# Design review: a minibinder for an HU domain-containing protein

The surface covered by the binder comprised two helices, the loop between them and neighbouring strand residues of an HU domain-containing protein from Marinilabiliales.

Target sequence: MSINFKVIGRKNPRDPQAPAKYYASLNSKGRRNIRYIAGEIADRSSLNKMDVLSVIEGFLQIVPKTLNDGYTVDLGEFGNMGLIAKSDAVEKQEEFNATHIQGVKVSFRPGKLFKHELTDAEFEKITTPEESPVTSE

Starting binder, 72 residues: SNEDTREFLRAMRAFLAGDREESIRKMREIASKFSPETARRLNEILDKAERGEIDPIRAAFEMLFVLIEANQ

Here is the predicted structure of the unmutated complex.
């Protein structure tokens, strides 16, 4: 199994005479939802798919609420989640108050298990078909 | 059994929803019906959760993995 990528070119707008440099752009093979993931867990463990899905939905419901209560979410070796403030700046410390916080951004810090699974990543260069023919073999 | 595992998962869902004391008692009762090793692992996680050493989300996440491993 591999991760698809395309090669993309970028020019420096501040130096239009410099040659373009080329970079990777990862290309998704598709989307897999929580029902698919619950099914994989159930298939590999003899657990009931609907009970697994119910527990997963429980996580999806409680995680944002827990962050909104001011806690981090610690998932052990999988990783942790937290909030980062989108903050205005003020010149004097005593003038700062909650109205200077414009919002929050969710952060995820991958843990040891998560990172380990990614170290074996293999990349495959793809070529986008001209006009995307349906019947190409 | 399959029914015991299903009851445990339902109790774990209630635990996540905030029903802490009743769901923990139910999970311990059901855990006694699993293998001694599985019961030991689940009760260790529940003990930590009751003592506040790990949060309920982490506890549920870890218990789910114990059940996955026990039912492979």
């Amino acid at each position: 199994m591999s991760i698809n990528f395309k090669v993309i070119g970028r020019k420096n707008p501040r130096d239009p005479q410099a040659p373009a440099k080329y970079y990777a752009s990862l290309n998704s093979k598709g989307r897999r939802n929580i029902r698919y993931i619950a099914g994989e867990i159930a298939d590999r463990s003899s657990l009931n798919k609907m009970d697994v899905l119910s527990v997963i939905e429980g996580f999806l419901q409680i995680v944002p609420k827990t962050l909104n209560d001011g806690y981090t979410v610690d998932l052990g070796e999988f990783g942790n989640m937290g909030l980062i403030a989108k903050s205005d700046a003020v010149e004097k410390q005593e003038e700062f108050n909650a109205t200077h916080i414009q919002g929050v951004k969710v952060s995820f810090r991958p843990g040891k298990l998560f990172k380990h699974e990614l170290t074996d990543a293999e990349f495959e260069k793809i070529t986008t078909p001209e006009e995307s023919p349906v019947t190409s073999e | 059994s399959n029914e015991d595992t299903r009851e445990f998962l339902r109790a774990m869902r209630a635990f996540l929803a905030g029903d802490r004391e009743e769901s923990i008692r139910k999970m311990r009762e059901i855990a006694s019906k699993f293998s001694p090793e599985t019961a030991r692992r689940l009760n260790e996680i529940l003990d930590k959760a009751e003592r506040g050493e790990i949060d309920p989300i982490r506890a549920a996440f870890e218990m789910l993995f114990v059940l996955i491993e026990a039912n492979q």

All structures and effects described here were computed, not measured. Each candidate was compared with the parent sequence, the best design up to that point. The starting binder had no reliably predicted position on the target.

## 1. Serine in place of Arg13

Serine in place of Arg13, in the binder's first helix, produced weaker predicted binding. Neither version could be placed reliably on the target, so contacts offered no explanation. The starting sequence remained the parent.

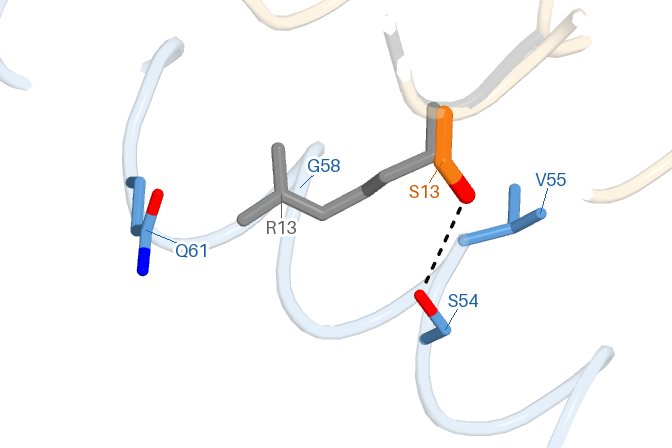
Serine in place of Arg13 near target Ser54, Val55, Gly58 and Gln61, with the old side chain gray, the new one orange and target residues blue. Dashes in these pictures mark polar contacts in a single prediction; the discussion ignores those that don't recur across predictions.

## 2. Phenylalanine in place of Leu64

With phenylalanine in place of Leu64, in the binder's fourth helix, predicted affinity rose. The binder now had a defined position, with the ring against target Val52 and Val55. The larger aromatic side chain probably covered these hydrophobic residues more fully. This candidate became the parent sequence.

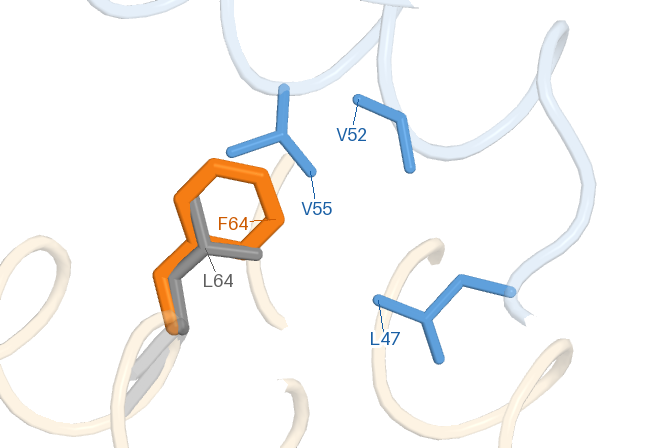
Phenylalanine in place of Leu64, with target Leu47, Val52 and Val55.

## 3. Tryptophan in place of Phe61

The next replacement was tryptophan in place of Phe61, also in helix 4, and the predicted outcome was a large improvement. Both rings lay against target Phe59, Leu75 and Phe78, but tryptophan added a hydrogen bond to the Leu75 backbone. Its indole probably suited the site by combining a broad hydrophobic face with an NH donor that phenylalanine lacks. The replacement was carried forward.

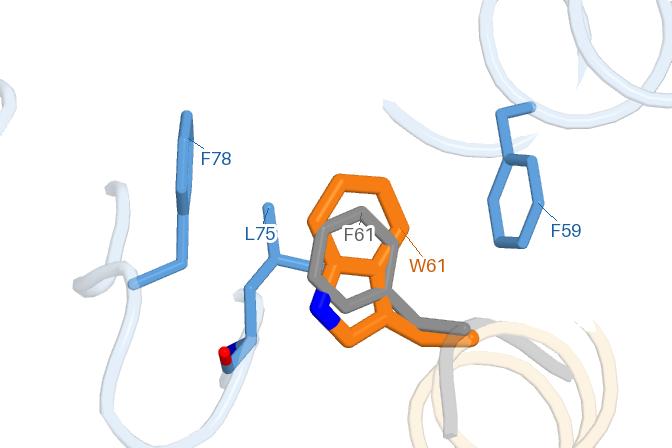
Tryptophan in place of Phe61, with target Phe59, Leu75 and Phe78.

## 4. Replacements at 12, 60 and 64

Per the model, isoleucine in place of Met12, valine in place of Ala60 and isoleucine in place of Phe64 together severely impaired recognition of the target. In the parent, Met12 touched target Val55, Ala60 touched Phe59, and Phe64 covered Val52, Val55 and Ile56. The candidate had no dependable placement and was dropped. Three β-branched side chains may have fitted these helical positions poorly, though none could be blamed individually.

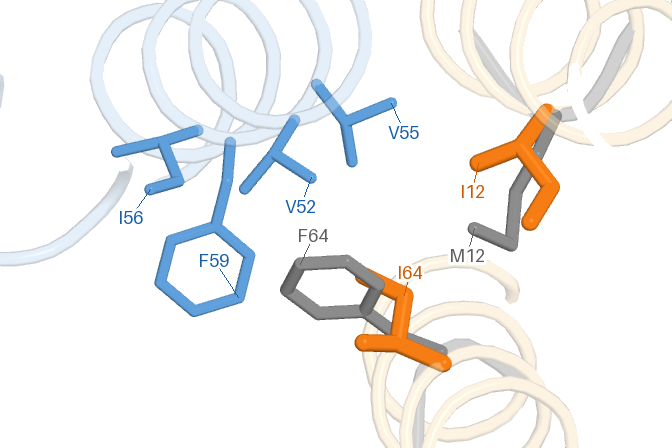
Isoleucine in place of both Phe64 and Met12, with target Val52, Val55, Ile56 and Phe59.

## 5. Valine in place of Trp61

Valine in place of Trp61 was predicted to bind far more loosely than the parent, and the binder's position became uncertain. Valine was probably too short to span target Phe59, Leu75 and Phe78, and its side chain could not hydrogen-bond to the Leu75 backbone. Tryptophan stayed.

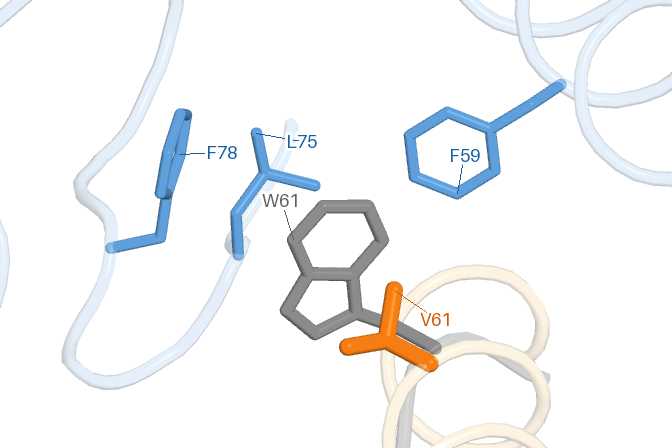
Valine in place of Trp61, with target Phe59, Leu75 and Phe78.

## 6. Replacements at 10, 13 and 72

Glutamate in place of Arg10, lysine in place of Arg13 and lysine in place of Gln72 produced much weaker predicted binding. Arg10 had only grazed target Asp51, whereas glutamate put a like charge beside it. Arg13 had hydrogen-bonded to target Gln61 and to both the side chain and backbone of Ser54, and rested against Gly58. Lysine kept only Ser54 contact and its side-chain bond.

In the binder's tail, contact with target Ser45 gave way to a glancing approach to Arg44 and Ser45. Binder Arg6 and Leu16 also lost contact with target Asn48 and Gly58, respectively. Repulsion and lost hydrogen bonds may both have contributed, and the candidate was set aside.

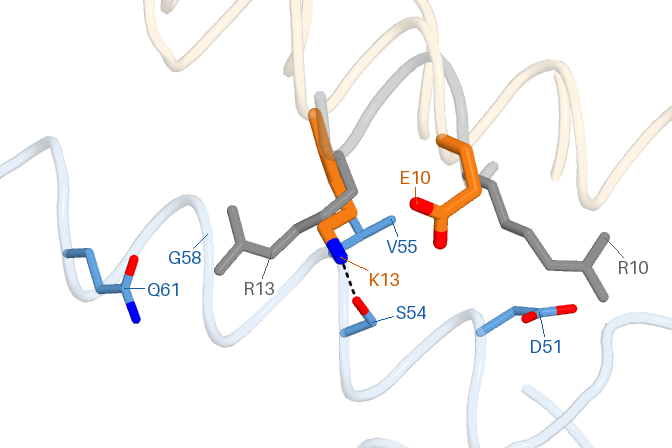
Lysine in place of Arg13 and glutamate in place of Arg10, with target Asp51, Ser54, Gly58 and Gln61.

## 7. Glutamine in place of Arg58

With glutamine in place of Arg58, in helix 4, predicted affinity fell. Arginine had formed a salt bridge with target Asp74 and lain against Gly76. The shorter, neutral glutamine hardly reached Asp74, apparently giving up both interactions for little in return. The parent was retained.

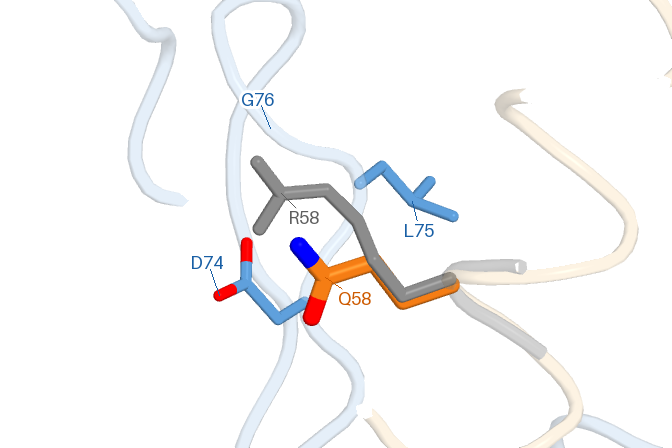
Glutamine in place of Arg58, with target Asp74, Leu75 and Gly76.

## 8. Replacements at 2, 57 and 64

This candidate carried phenylalanine in place of Asn2, histidine in place of Ile57 and alanine in place of Phe64. The predicted outcome was a steep decline, with no trustworthy placement. Asn2 had merely brushed target Ser46, but Ile57 had nestled among Phe59, Ile62, Thr66 and Val73. A polar ring there and the loss of Phe64's bulk were both plausible causes. None of the three was kept.

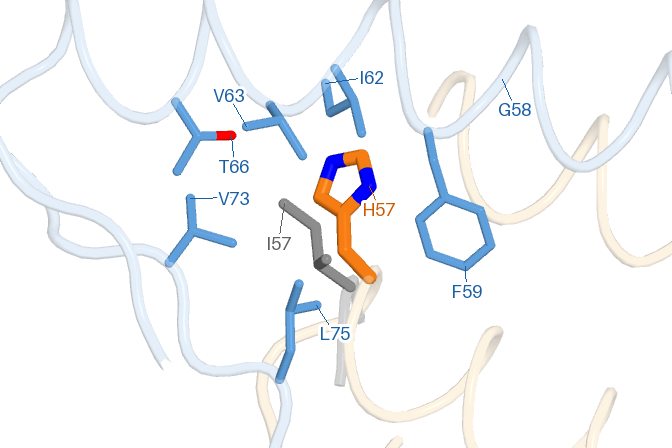
Histidine in place of Ile57, laid onto the parent's pose, with target Phe59, Ile62, Thr66 and Val73.

## 9. Glutamine in place of Arg13

In the model, glutamine in place of Arg13 greatly impaired recognition. It touched target Ser54 and Val55 but made none of arginine's hydrogen bonds to Ser54 and Gln61, probably for want of reach and donor groups. Elsewhere in helix 1, Thr5 gained contact with target Leu47, while Arg6 lost Asn48 and Leu16 lost Gly58. Arginine stayed.

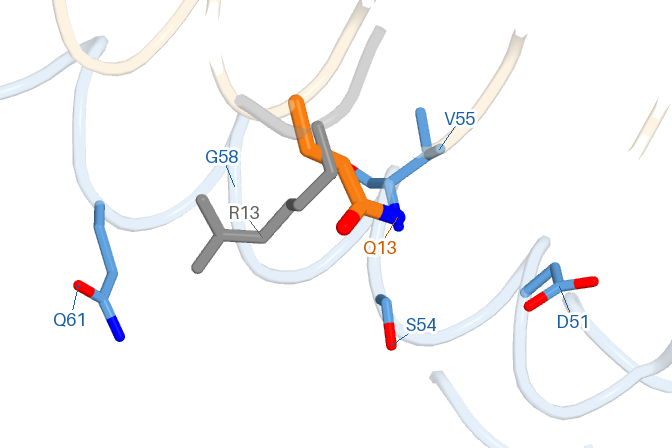
Glutamine in place of Arg13, with target Ser54, Val55, Gly58 and Gln61.

## 10. Tyrosine in place of Arg6

Tyrosine in place of Arg6 came out far looser than the parent in the prediction, and could not be positioned with confidence. Arginine had lain along target Asn48 and Asp51 and formed a salt bridge with the latter. A neutral ring could not supply that charge pairing, which may have helped locate helix 1. The replacement was discarded.

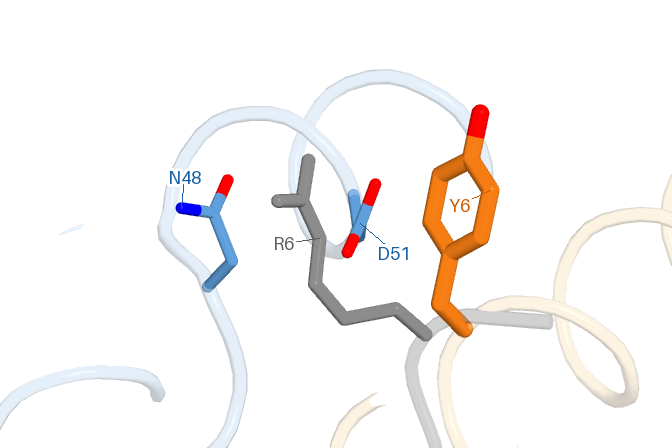
Tyrosine in place of Arg6, with target Asn48 and Asp51.

## 11. Replacements at 6, 16 and 57

Valine in place of Arg6, isoleucine in place of Leu16 and glutamine in place of Ile57 produced much weaker predicted binding and no settled placement. The set removed the charge that paired with target Asp51, reshaped the side chain covering Gly58 and Phe59, and put an amide into a largely hydrophobic site. Their effects could not be separated, and the parent stood.

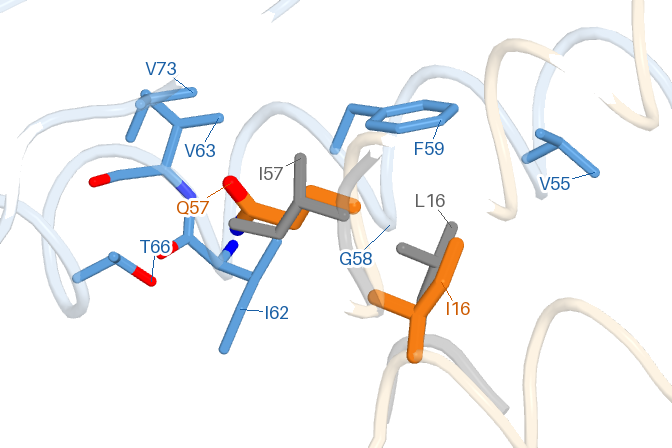
Glutamine in place of Ile57 and isoleucine in place of Leu16, laid onto the parent's pose, with target Gly58, Phe59, Ile62 and Val73.

## 12. Replacements at 6, 16 and 64

With lysine in place of Arg6, phenylalanine in place of Leu16 and methionine in place of Phe64, predicted affinity fell sharply. The binder's position was again uncertain, although each replacement preserved charge or hydrophobicity. Shape may therefore have mattered at target Asp51, at Gly58 and Phe59, or around Val55, but the candidate did not show where. It was not kept.

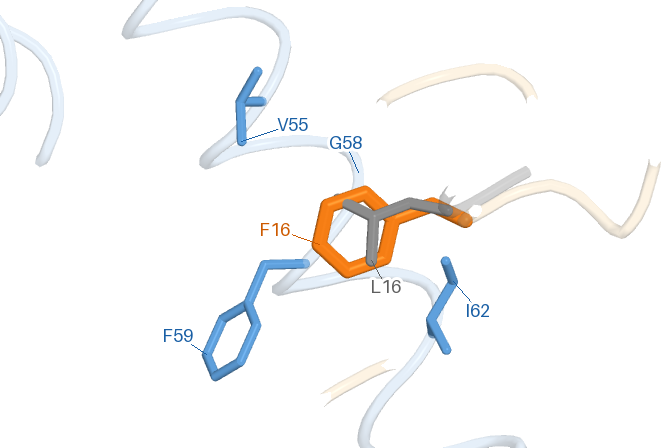
Phenylalanine in place of Leu16, with target Val55, Gly58, Phe59 and Ile62.

## 13. Glutamate in place of Arg58

The replacement here was glutamate in place of Arg58, and the predicted outcome was a large decline. The salt bridge to target Asp74 gave way to two negative charges close together. Repulsion probably explained why this cost more than neutral glutamine had. The parent was unchanged.

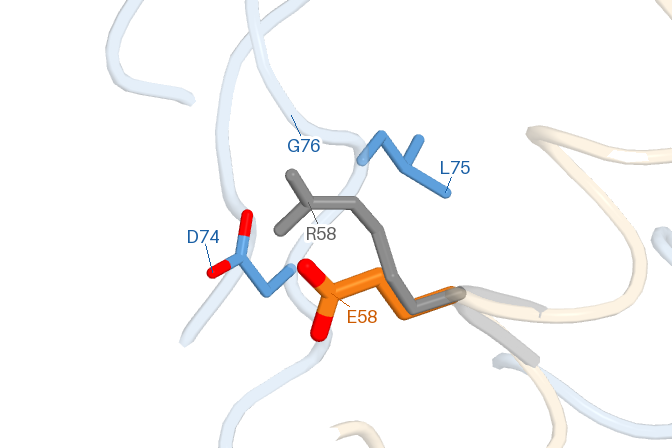
Glutamate in place of Arg58, with target Asp74, Leu75 and Gly76.

## 14. Leucine in place of Ile57

According to the model, leucine in place of Ile57 strongly impaired recognition. Leucine still met target Phe59, Ile62 and Val73, but exchanged Thr66 for Val63. So small a shift did not explain so large a loss, though the site may have been sensitive to where the side chain branched. Isoleucine stayed.

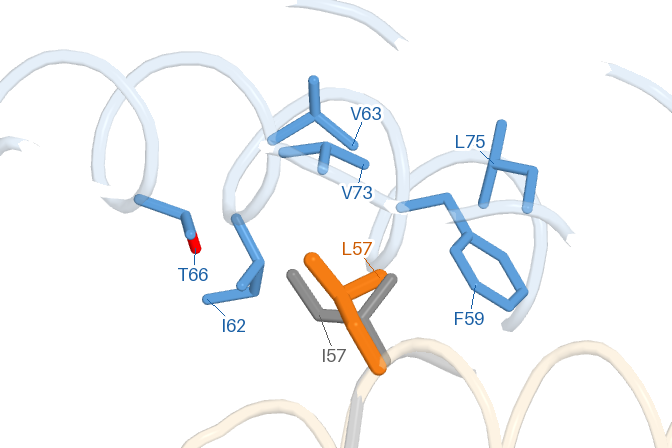
Leucine in place of Ile57, with target Phe59, Ile62, Val63, Thr66 and Val73.

## 15. Glutamine in place of Leu16

Glutamine in place of Leu16 was computed to bind far more loosely than the parent. It kept contact with target Gly58 and gained a hydrogen bond to the Val55 backbone, but left Phe59. Binder Thr5 picked up target Leu47, while Arg13 no longer lay snugly against Ser54. The new bond evidently did not repay the lost nonpolar contact, and leucine was retained.

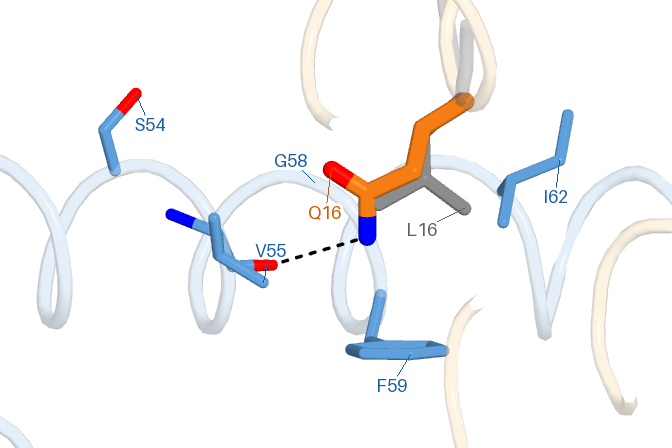
Glutamine in place of Leu16, with target Ser54, Val55, Gly58 and Phe59.

## 16. Lysine in place of Arg13

Lysine in place of Arg13, this time alone, produced much weaker predicted binding. It still touched and hydrogen-bonded to target Ser54, but lost Gly58 and the bonds to Gln61 and the Ser54 backbone. Positive charge was thus insufficient, and arginine's branched guanidinium group was probably needed to engage several partners at once. The parent stood.

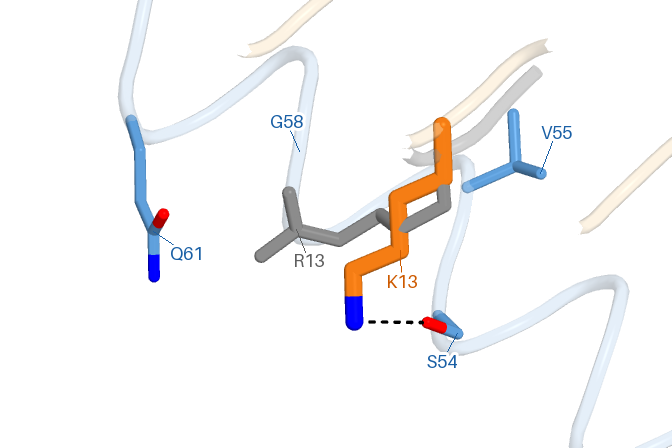
Lysine in place of Arg13, with target Ser54, Val55, Gly58 and Gln61.

## 17. Replacements at 58, 66 and 67

With leucine in place of Arg58, isoleucine in place of Val66 and isoleucine in place of Leu67, all in helix 4, predicted affinity rose. Leu58 gave up the salt bridge but rested against target Asp74 and Leu75. Ile67 made firm contact with target Leu47, which leucine had only skimmed, while position 66 had no consistent target contact before or after. Added nonpolar contact may have outweighed the lost charge pair, although no single replacement could be credited. All three entered the parent sequence.

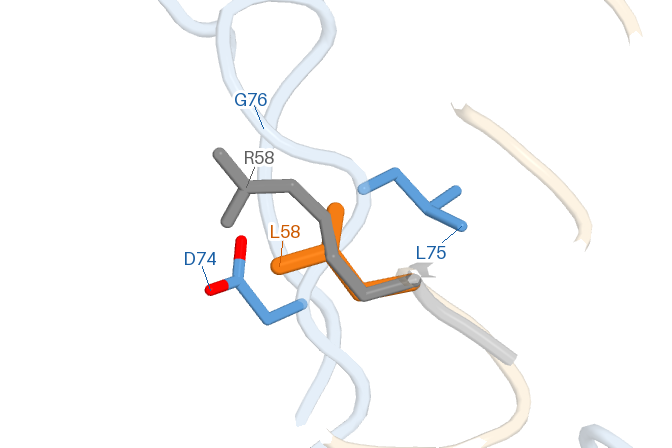
Leucine in place of Arg58, with target Asp74, Leu75 and Gly76.

## 18. Glutamine in place of Leu58

The new parent received glutamine in place of Leu58, and the predicted outcome was a decline. Glutamine lost target Leu75 and scarcely met Asp74. As in candidate 7, it seemed to offer neither arginine's charge pairing nor leucine's nonpolar contact. Leucine stayed.

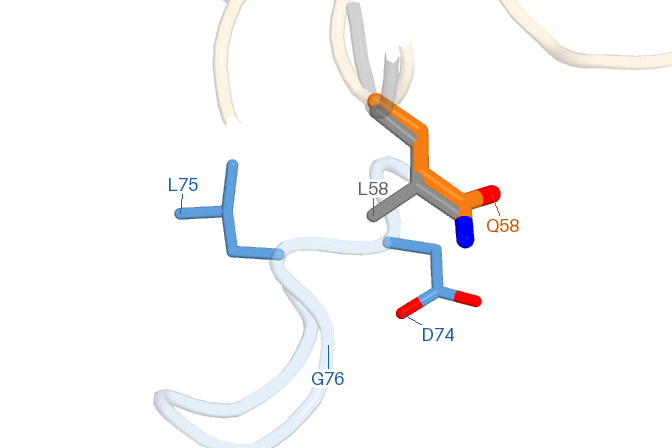
Glutamine in place of Leu58, with target Asp74, Leu75 and Gly76.

## What the predictions favored

Candidate 17 was the best overall, with a confidently modelled interface and far better predicted binding than the start. It carried five replacements: Leu58, Trp61, Phe64, Ile66 and Ile67.

Final sequence: SNEDTREFLRAMRAFLAGDREESIRKMREIASKFSPETARRLNEILDKAERGEIDPILAAWEMFFIIIEANQ

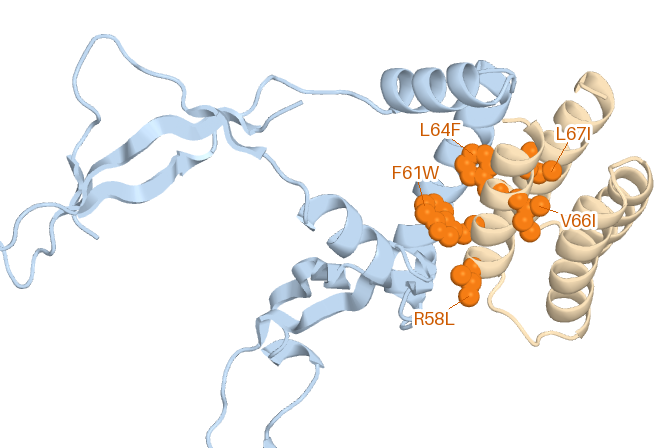
The final complex, with the target pale blue, the binder pale orange and side chains that differ from the start as orange spheres.

On binder helix 4, the predictions favored a hydrophobic face with particular shapes. Position 61 preferred tryptophan, covering target Phe59, Leu75 and Phe78 and bonding to the Leu75 backbone. Position 64 favored phenylalanine over the original leucine, finishing against Val55 and Ile56, and position 57 preferred isoleucine between Phe59, Ile62 and Val73. Position 58 did better with leucine or arginine than with glutamine beside Asp74. Binder Ala60 on target Phe59, and Ile67, Ile68 and Asn71 around target Leu47, completed this face without being tested singly.

On helix 1, the predictions favored arginine at 6 to pair with target Asp51, arginine at 13 to bond with Ser54 and Gln61, and leucine at 16 over Gly58 and Phe59. Binder Leu9 and Met12 covered target Val55.

They argued against acidic side chains near target Asp74 and possibly Asp51, a small residue at binder position 61, and polar residues on the hydrophobic contacts. Even conservative replacements, lysine at 13 and leucine at 57, carried large predicted costs.